Changing a nanobody against an SCP domain-containing protein

The target is an SCP domain-containing protein from Plakobranchidae, or possibly one domain of it: MNVFAETSLTLLATLTPVTRAAITALTESDRQFLLQKHNTYRANENAVTMPDLTWSASLASEAQAWADNCNFAHQTGQSWGENIAARTSGLSTNQNAMSLMVDQWTSESQYNTDGSFSCCSSSDYSCCHLTQVVWAATTEVGCGLAMCSTLTTSSGSMSDAAYLVCYYNPRGNSPTPTCTWDWSPYQVASK

The starting binder is a 119-residue nanobody: EVQLVESGGGLVQPGGSLRLSCAASGFLLRRFYMSWVRQAPGKGLEWVSYISIIGDTTNYADSVKGRFTISRDNSKNTLYLQMNSLRAEDTASYYCARVDFFTGLPDVWGQGTLVTVSS

This is the structural model for those sequences.
Amino acid sequence: MNVFAETSLTLLATLTPVTRAAITALTESDRQFLLQKHNTYRANENAVTMPDLTWSASLASEAQAWADNCNFAHQTGQSWGENIAARTSGLSTNQNAMSLMVDQWTSESQYNTDGSFSCCSSSDYSCCHLTQVVWAATTEVGCGLAMCSTLTTSSGSMSDAAYLVCYYNPRGNSPTPTCTWDWSPYQVASK
Amino acid sequence: EVQLVESGGGLVQPGGSLRLSCAASGFLLRRFYMSWVRQAPGKGLEWVSYISIIGDTTNYADSVKGRFTISRDNSKNTLYLQMNSLRAEDTASYYCARVDFFTGLPDVWGQGTLVTVSS
Repeated sequence: MNVFAETSLTLLATLTPVTRAAITALTESDRQFLLQKHNTYRANENAVTMPDLTWSASLASEAQAWADNCNFAHQTGQSWGENIAARTSGLSTNQNAMSLMVDQWTSESQYNTDGSFSCCSSSDYSCCHLTQVVWAATTEVGCGLAMCSTLTTSSGSMSDAAYLVCYYNPRGNSPTPTCTWDWSPYQVASK
Repeated sequence: EVQLVESGGGLVQPGGSLRLSCAASGFLLRRFYMSWVRQAPGKGLEWVSYISIIGDTTNYADSVKGRFTISRDNSKNTLYLQMNSLRAEDTASYYCARVDFFTGLPDVWGQGTLVTVSS
């Protein structure tokens, strides 16, 4: 039983005209939704200090430009942090799609079983999207959302995919200069 | 040891209300999507509801929409199901389940709590 299978959760998906995906340009309400969703996850962390992010229009403009290329890849040569996600289902509204895509990043918390964040390190990237979301030293976020008829990936392509790109400044997922193997997002230990 | 323990089931009259609780131990609830699943006597499993990690997204089976409310208190490591306007067809064992987000399938189950709706 898959709790996220939209076609399994609605009796109408196969016998009526499918309401087409309604992914559009981000509205101010959508930007506030993304910001608040980040900040609620940050507040949910057991950290001594976890400041709220603010929205960056300049990061959002850059993220939108990247999303519009419909290339599912990290942009290279930039100084900001980056999370990307894509989906072909759950696209009934911008906010429904974005909620699921942010949760693709934050559900990596299921790999953080001991709370150490060792699942994001130089040798393990299983939760590095999560650690960027909850990176205490990061102060700004800006995101772009595109609907791609063809989204190019490293292994091929996805048809009719929503593509979310979020940029973060200062970037997270940087080891400390002392190289303690601890990519902990909590700049100050909470333990 | 990873464990989910449901409570709050019992006998209730039609139109009544119950609140189910699910206490998690051995893992942090705030790391997972959570769900309620039920099994009526002699029937298969029926998905009831799910809730996102921070509680901002909830979803319900059509049979319970508007009557049941899923919620969570991550600070108490506890999941809830508020059941209002109960009907005889809501009689079932109710299971709390932890969801693996990436497969969409439950990977940890509770033992269940019995809800009987009868006049």

The site has three main parts. The target's N-terminal tail, M1 to F4, meets the nanobody's framework and all three binding loops (CDRs). A mostly helical stretch, target S99 to T113, faces chiefly CDR1 and CDR3, while another helix, carrying target K37 to N44, lies against CDR2.

All structures and binding outcomes here are computed, not measured. Numbering runs sequentially along each chain, not by an antibody scheme, and residues belong to the binder unless marked as the target's. Each round changes the best design so far, the incumbent, and is compared with it.

Round 1. What is the expected effect of D100S on binding? Prediction: greatly diminished, so the starting design stays. In CDR3, D100 hydrogen-bonds to target Q110. Serine is shorter and uncharged and may not reach that partner, but the variant cannot be placed reliably on the target, so its contacts are unknown.

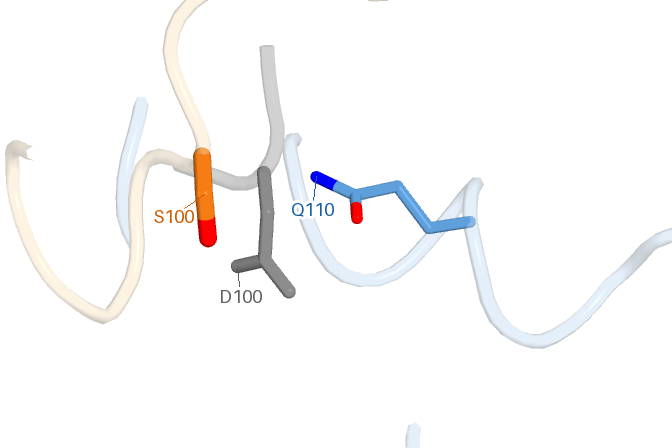
D100S beside target Q110, with the old side chain in gray, the new one in orange and target residues in blue. The close-ups each come from a single predicted structure, whose polar contacts are dashed; a bond that most other predictions lack is treated as absent in the text.

Round 2. Does L105E make a tighter or a looser binder? Prediction: tighter, and it becomes the incumbent. The CDR3 leucine rests against target M1 and N2, whereas glutamate only grazes them, and W47 also loses target M1. These contacts do not explain the gain, though a polar side chain may suit this edge of the interface.

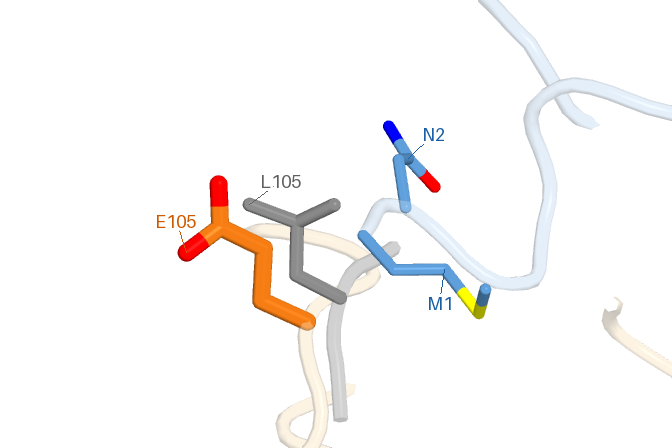
L105E beside target M1 and N2.

Round 3. Is G104F a gain, a loss or neutral for binding? Prediction: a loss. G104 in CDR3 makes a backbone-to-backbone hydrogen bond with target V3. With phenylalanine, the nanobody docks differently and the ring meets target G90 and L100. The close approach to the tail probably leaves no room for a bulky side chain.

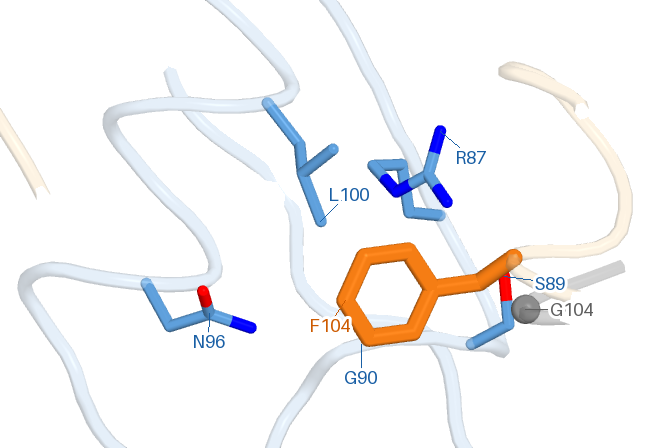
G104F near target G90, N96 and L100, with the old binder laid onto the new pose.

Round 4. What is the verdict on R30L? Prediction: unfavourable; binding goes down. R30 in CDR1 forms a salt bridge with target E45 and hydrogen-bonds to the backbone of target N44. Leucine finds no lasting contact, and neighbouring R31 loses its bonds to target S109 and N112. New contacts through Y33 and Y50 apparently cannot compensate.

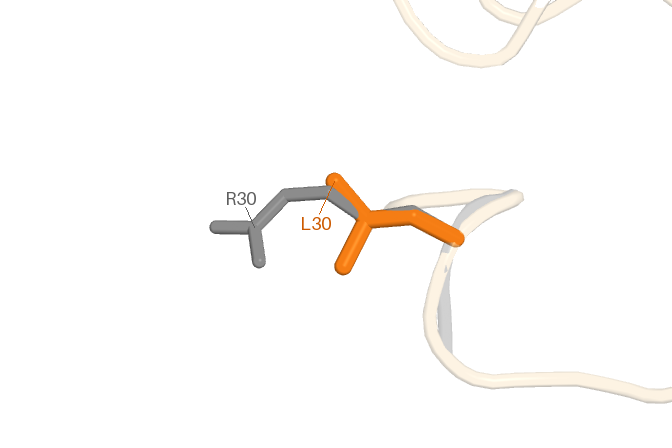
R30L, with the old binder laid onto the new pose and no target residue close enough to draw.

Round 5. How should R31K with N59F affect binding? Prediction: no real effect, so neither is kept. Lysine in CDR1 preserves arginine's contacts with target S109 and N112 but drops the bond to target T113. In CDR2, position 59 trades target T7 for the greasier target L11 and L15, while some packing elsewhere on the N-terminal segment disappears. The changes may offset each other, or each may matter little.

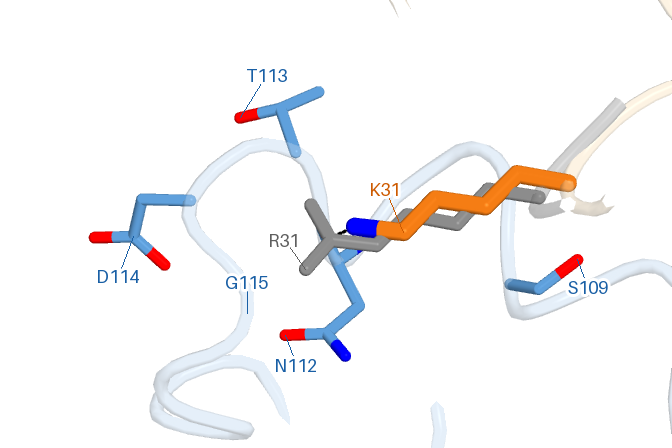
R31K beside target S109, N112 and T113.

Round 6. Is the variant with F102N and P106R tighter or looser than the incumbent? Prediction: much looser. In CDR3, F102 lies against target S107, E108, Q110 and Y111, and asparagine replaces that broad contact with a hydrogen bond to target Y111. Arginine gives up proline's contact with target V3 and finds no stable partner. Either change could be responsible.

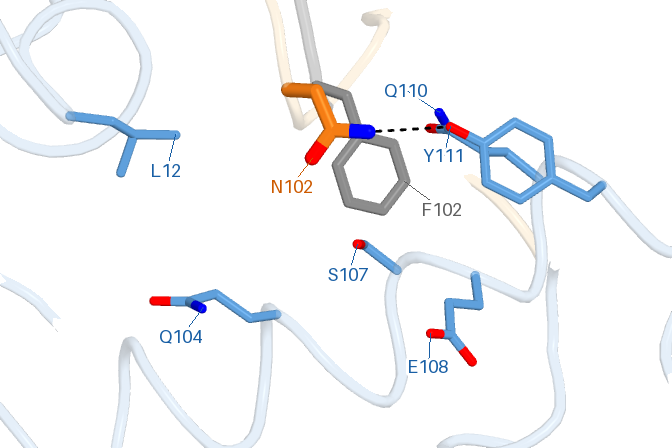
F102N among target S107, E108, Q110 and Y111.

Round 7. Does S35F count as a gain, a loss or neutral? Prediction: a large loss of binding. S35, at the end of CDR1, only brushes target V3. Phenylalanine reaches target L9, but the binder shifts, separating V37 from target M1 and W47 from target V3. A small residue here probably leaves space for the tail.

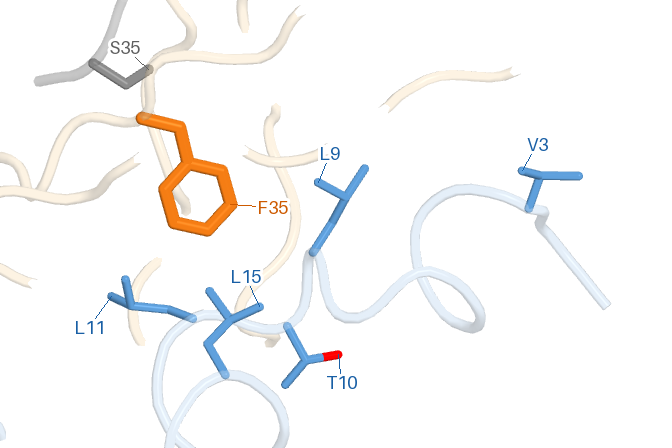
S35F near target V3, L9 and L11.

Round 8. What verdict does F102N earn on its own? Prediction: strongly unfavourable; binding falls sharply. Asparagine holds no lasting contact where the ring lay along the helix. The nanobody moves, and R31 loses its hydrogen bonds to target S109, N112 and T113, although Y33 and D56 find new contacts. Removing this ring is therefore costly even without P106R.

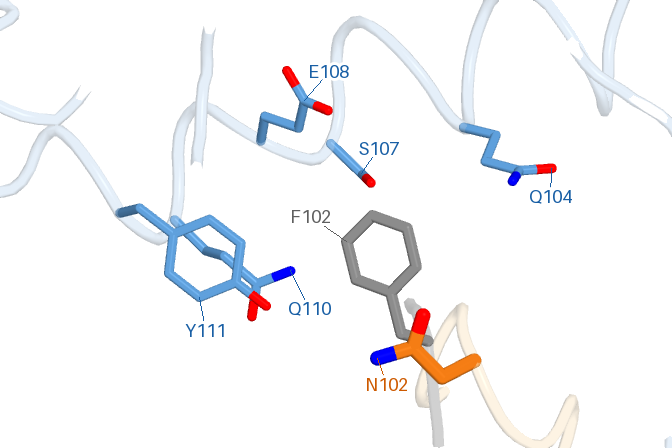
F102N beside target Q104, S107, E108, Q110 and Y111.

Round 9. What should L29F and R31Y together do to binding? Prediction: enhance it, and both enter the incumbent. In CDR1, tyrosine gives up arginine's bonds to the target backbone at N112 and T113. It keeps the contacts with target S109, lies against target E45 and N112, and hydrogen-bonds to that glutamate. Y33 loses its packing against target D103. Position 29 has no persistent target contact before or after, so tyrosine is the likelier contributor, but the two changes are not separated.

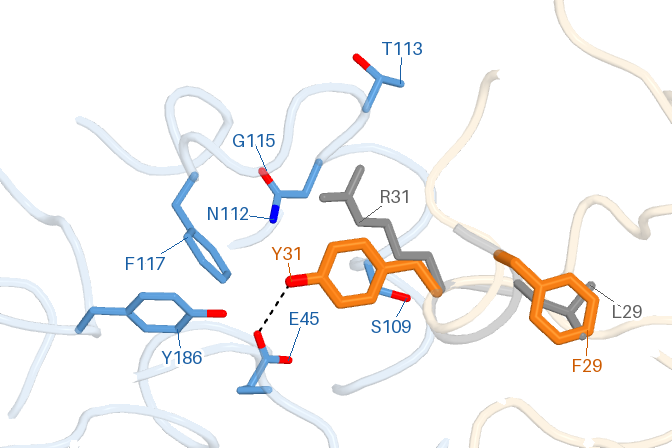
R31Y and L29F, with target E45, S109, N112 and T113.

Round 10. Does Y33F tighten or loosen binding? Prediction: it tightens it, and the change is carried forward. Removing this CDR1 hydroxyl sacrifices a hydrogen bond to target D103, but the ring now packs against that residue as well as target F4. Y31 also gains a hydrogen bond to target N112. The hydroxyl's bond may not have repaid the cost of taking a polar group out of water.

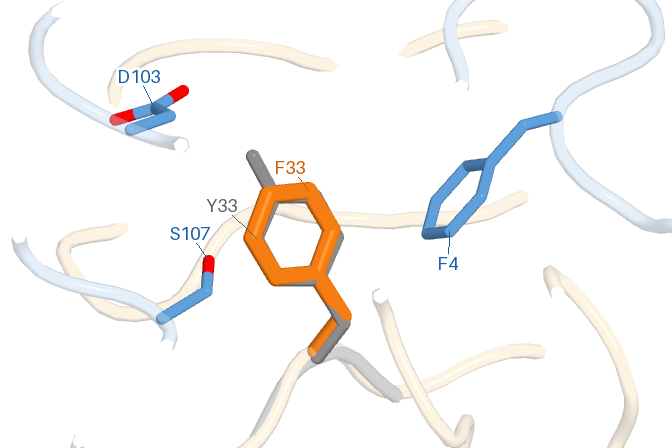
Y33F beside target F4, D103 and S107.

Round 11. Gain, loss or neutral: where does Y50N with E105L fall? Prediction: a loss of binding. Y50 in CDR2 covers target V3 and F4, which asparagine fails to engage. The restored CDR3 leucine has no steady partner, where glutamate grazed target M1, and F33 and V37 lose tail contacts too. Both changes are suspects, since one removes a ring and the other reverses an earlier gain.

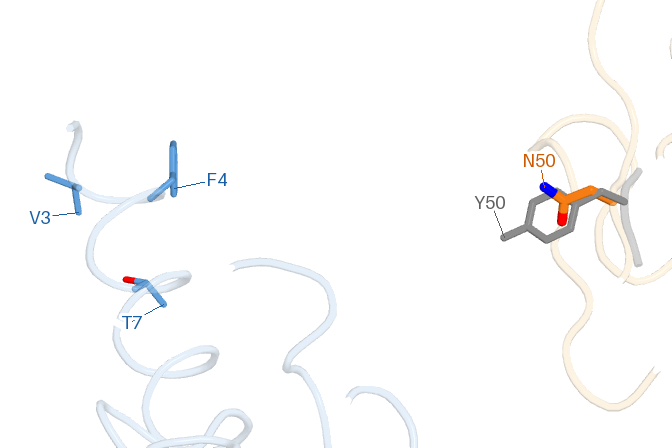
Y50N beside target V3, F4 and T7.

Round 12. What is the verdict on T103Q? Prediction: neutral; binding is flat, and threonine stays. Either residue at this CDR3 position only skims target N2, which may explain the tolerance. F33, V37 and V99 lose some contact with the tail, without an evident cost.

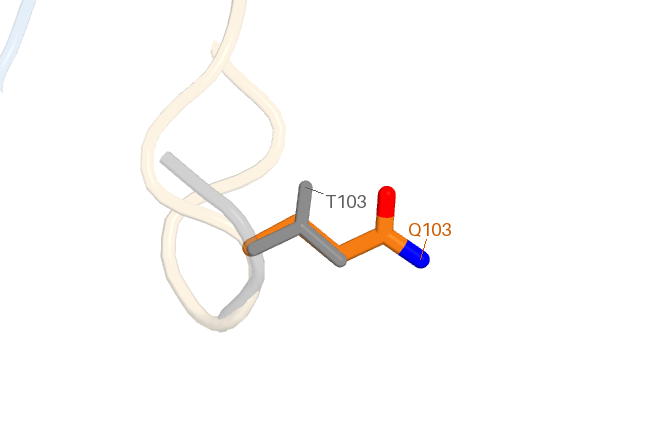
T103Q, with no target residue close enough to draw.

Round 13. What effect is expected from Y50Q plus D100S? Prediction: greatly diminished binding. Glutamine loses the tyrosine's packing against target V3 and F4, and serine loses the aspartate's bond to target Q110. The binder shifts, and F32 and F33 lose their contacts as well. D100S was very damaging alone, so the share due to Y50Q is unclear.

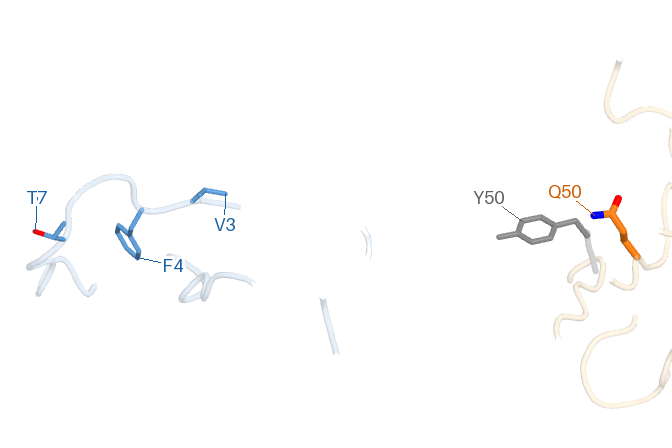
Y50Q beside target V3, F4 and T7.

Round 14. Do F32I and G104F give a tighter or a looser binder? Prediction: far looser. In the incumbent, F32 in CDR1 leans on target Q110 and G104 bonds to the backbone of target V3. The variant has no trustworthy docked structure. Crowding at 104 would fit round 3, but the isoleucine's role cannot be read.

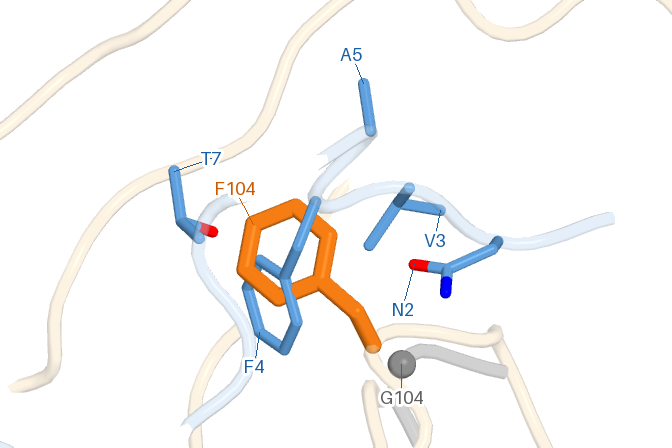
G104F near target N2, V3 and F4, with the variant laid onto the earlier design's pose.

Round 15. Is F33L a gain, a loss or neutral? Prediction: a large loss of binding. F33 sits against target F4 and D103, and with leucine no dependable complex emerges. Leucine is hydrophobic but branched, and since both tyrosine and phenylalanine dock here, a flat aromatic ring seems to be what matters.

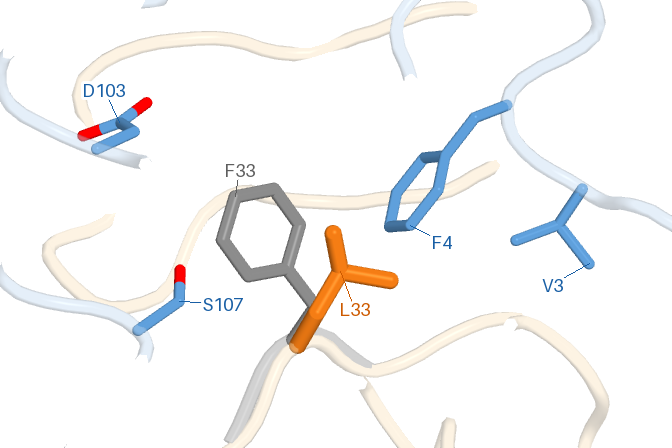
F33L near target F4, D103 and S107, with the variant laid onto the earlier design's pose.

Round 16. What verdict goes to F32Y with I53L? Prediction: unfavourable; binding drops. Tyrosine keeps the ring against target Q110 and adds a hydrogen bond to its backbone. In CDR2, leucine retains target Y41 but loses isoleucine's contact with target S107. The cost could come from that lost packing or from burying a hydroxyl.

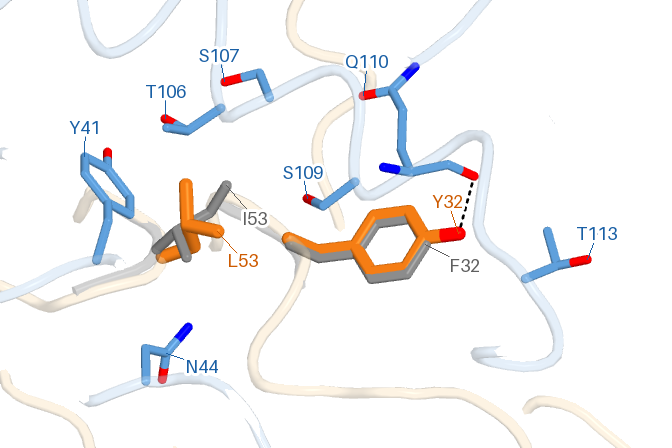
I53L and F32Y, with target Y41, S107 and Q110.

Round 17. How is F102Y expected to affect binding? Prediction: no appreciable effect, so phenylalanine stays. Tyrosine covers the same target S107, E108, Q110 and Y111 and adds hydrogen bonds to the backbone of target Q104 and E108. Taken with F102N, this suggests that the ring does the work and the extra bonds roughly replace those made to water.

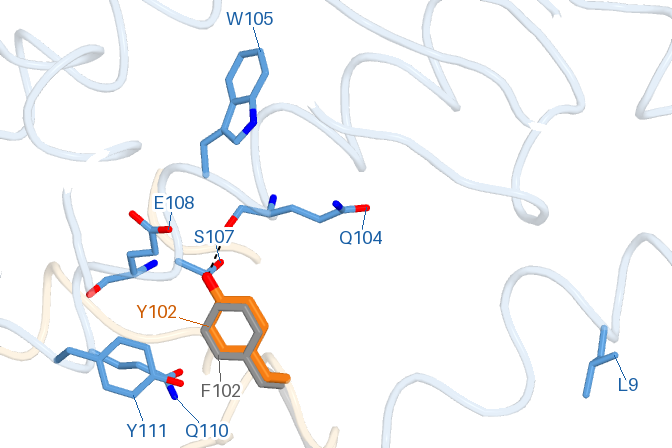
F102Y among target Q104, S107, E108, Q110 and Y111.

Round 18. Is binding tighter or looser with T57H and D100Y? Prediction: looser. In CDR2, histidine loses threonine's light touch on target S99 and D103. Tyrosine swaps the aspartate's hydrogen bond to target Q110 for packing there and a bond to target Y111. F33 loses target D103 and F102 loses target E108, so the added bulk may disturb nearby rings, though neither change is tested alone.

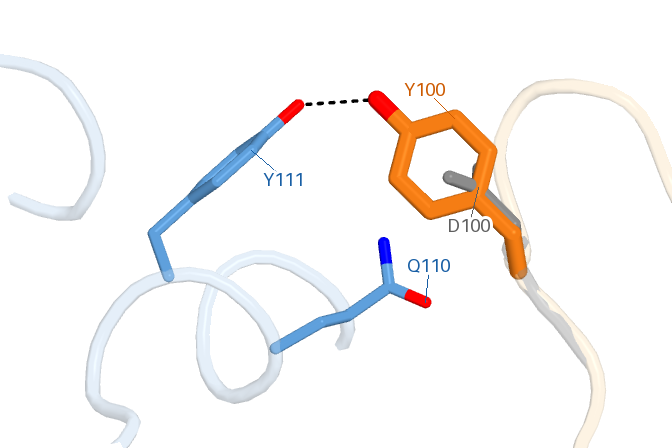
D100Y beside target Q110 and Y111.

The best design overall comes from round 10 and carries L29F, R31Y, Y33F and L105E. It is predicted to bind far better than the start, with a confidently modelled interface.

Its sequence is: EVQLVESGGGLVQPGGSLRLSCAASGFLFRYFFMSWVRQAPGKGLEWVSYISIIGDTTNYADSVKGRFTISRDNSKNTLYLQMNSLRAEDTASYYCARVDFFTGEPDVWGQGTLVTVSS

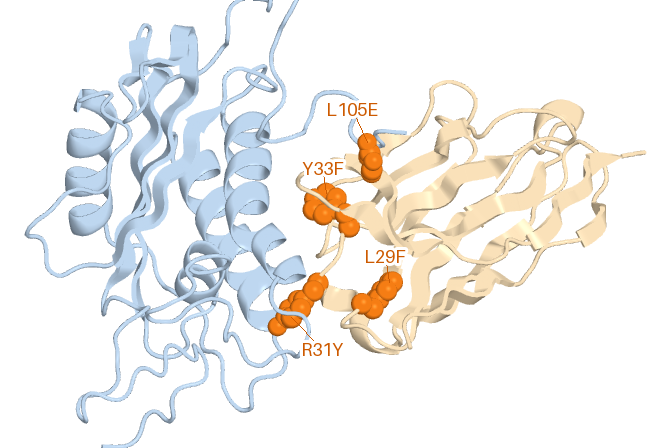
The whole final complex, with the target in pale blue, the binder in pale orange and side chains that differ from the start as orange spheres.

What does this target want from a binder? The predictions favour aromatic rings against its tail and its D103 to Y111 helix. Position 33 does best with phenylalanine, and 102 takes either phenylalanine or tyrosine. F32, Y50 and F101 extend that packing, although none is changed in isolation. The tail also appears to need room, which small residues at 35 and 104 provide.

Around those rings, the predictions favour aspartate at 100 for target Q110, arginine at 30 near target N44, and tyrosine at 31, introduced together with F29, for target E45 and N112. Glutamate is preferred to leucine at 105, for reasons the contacts leave open. I53, I54 and D56 cover the target's K37 to N44 helix with hydrophobic packing and a salt bridge.

The models argue against replacing the rings at 33 or 102 with smaller side chains, adding bulk at 35 or 104, shortening D100 to serine, or making position 30 a leucine. They also give no reason to chase hydrogen bonds for their own sake: adding a hydroxyl at 102 leaves predicted binding flat, while removing one at 33 improves it.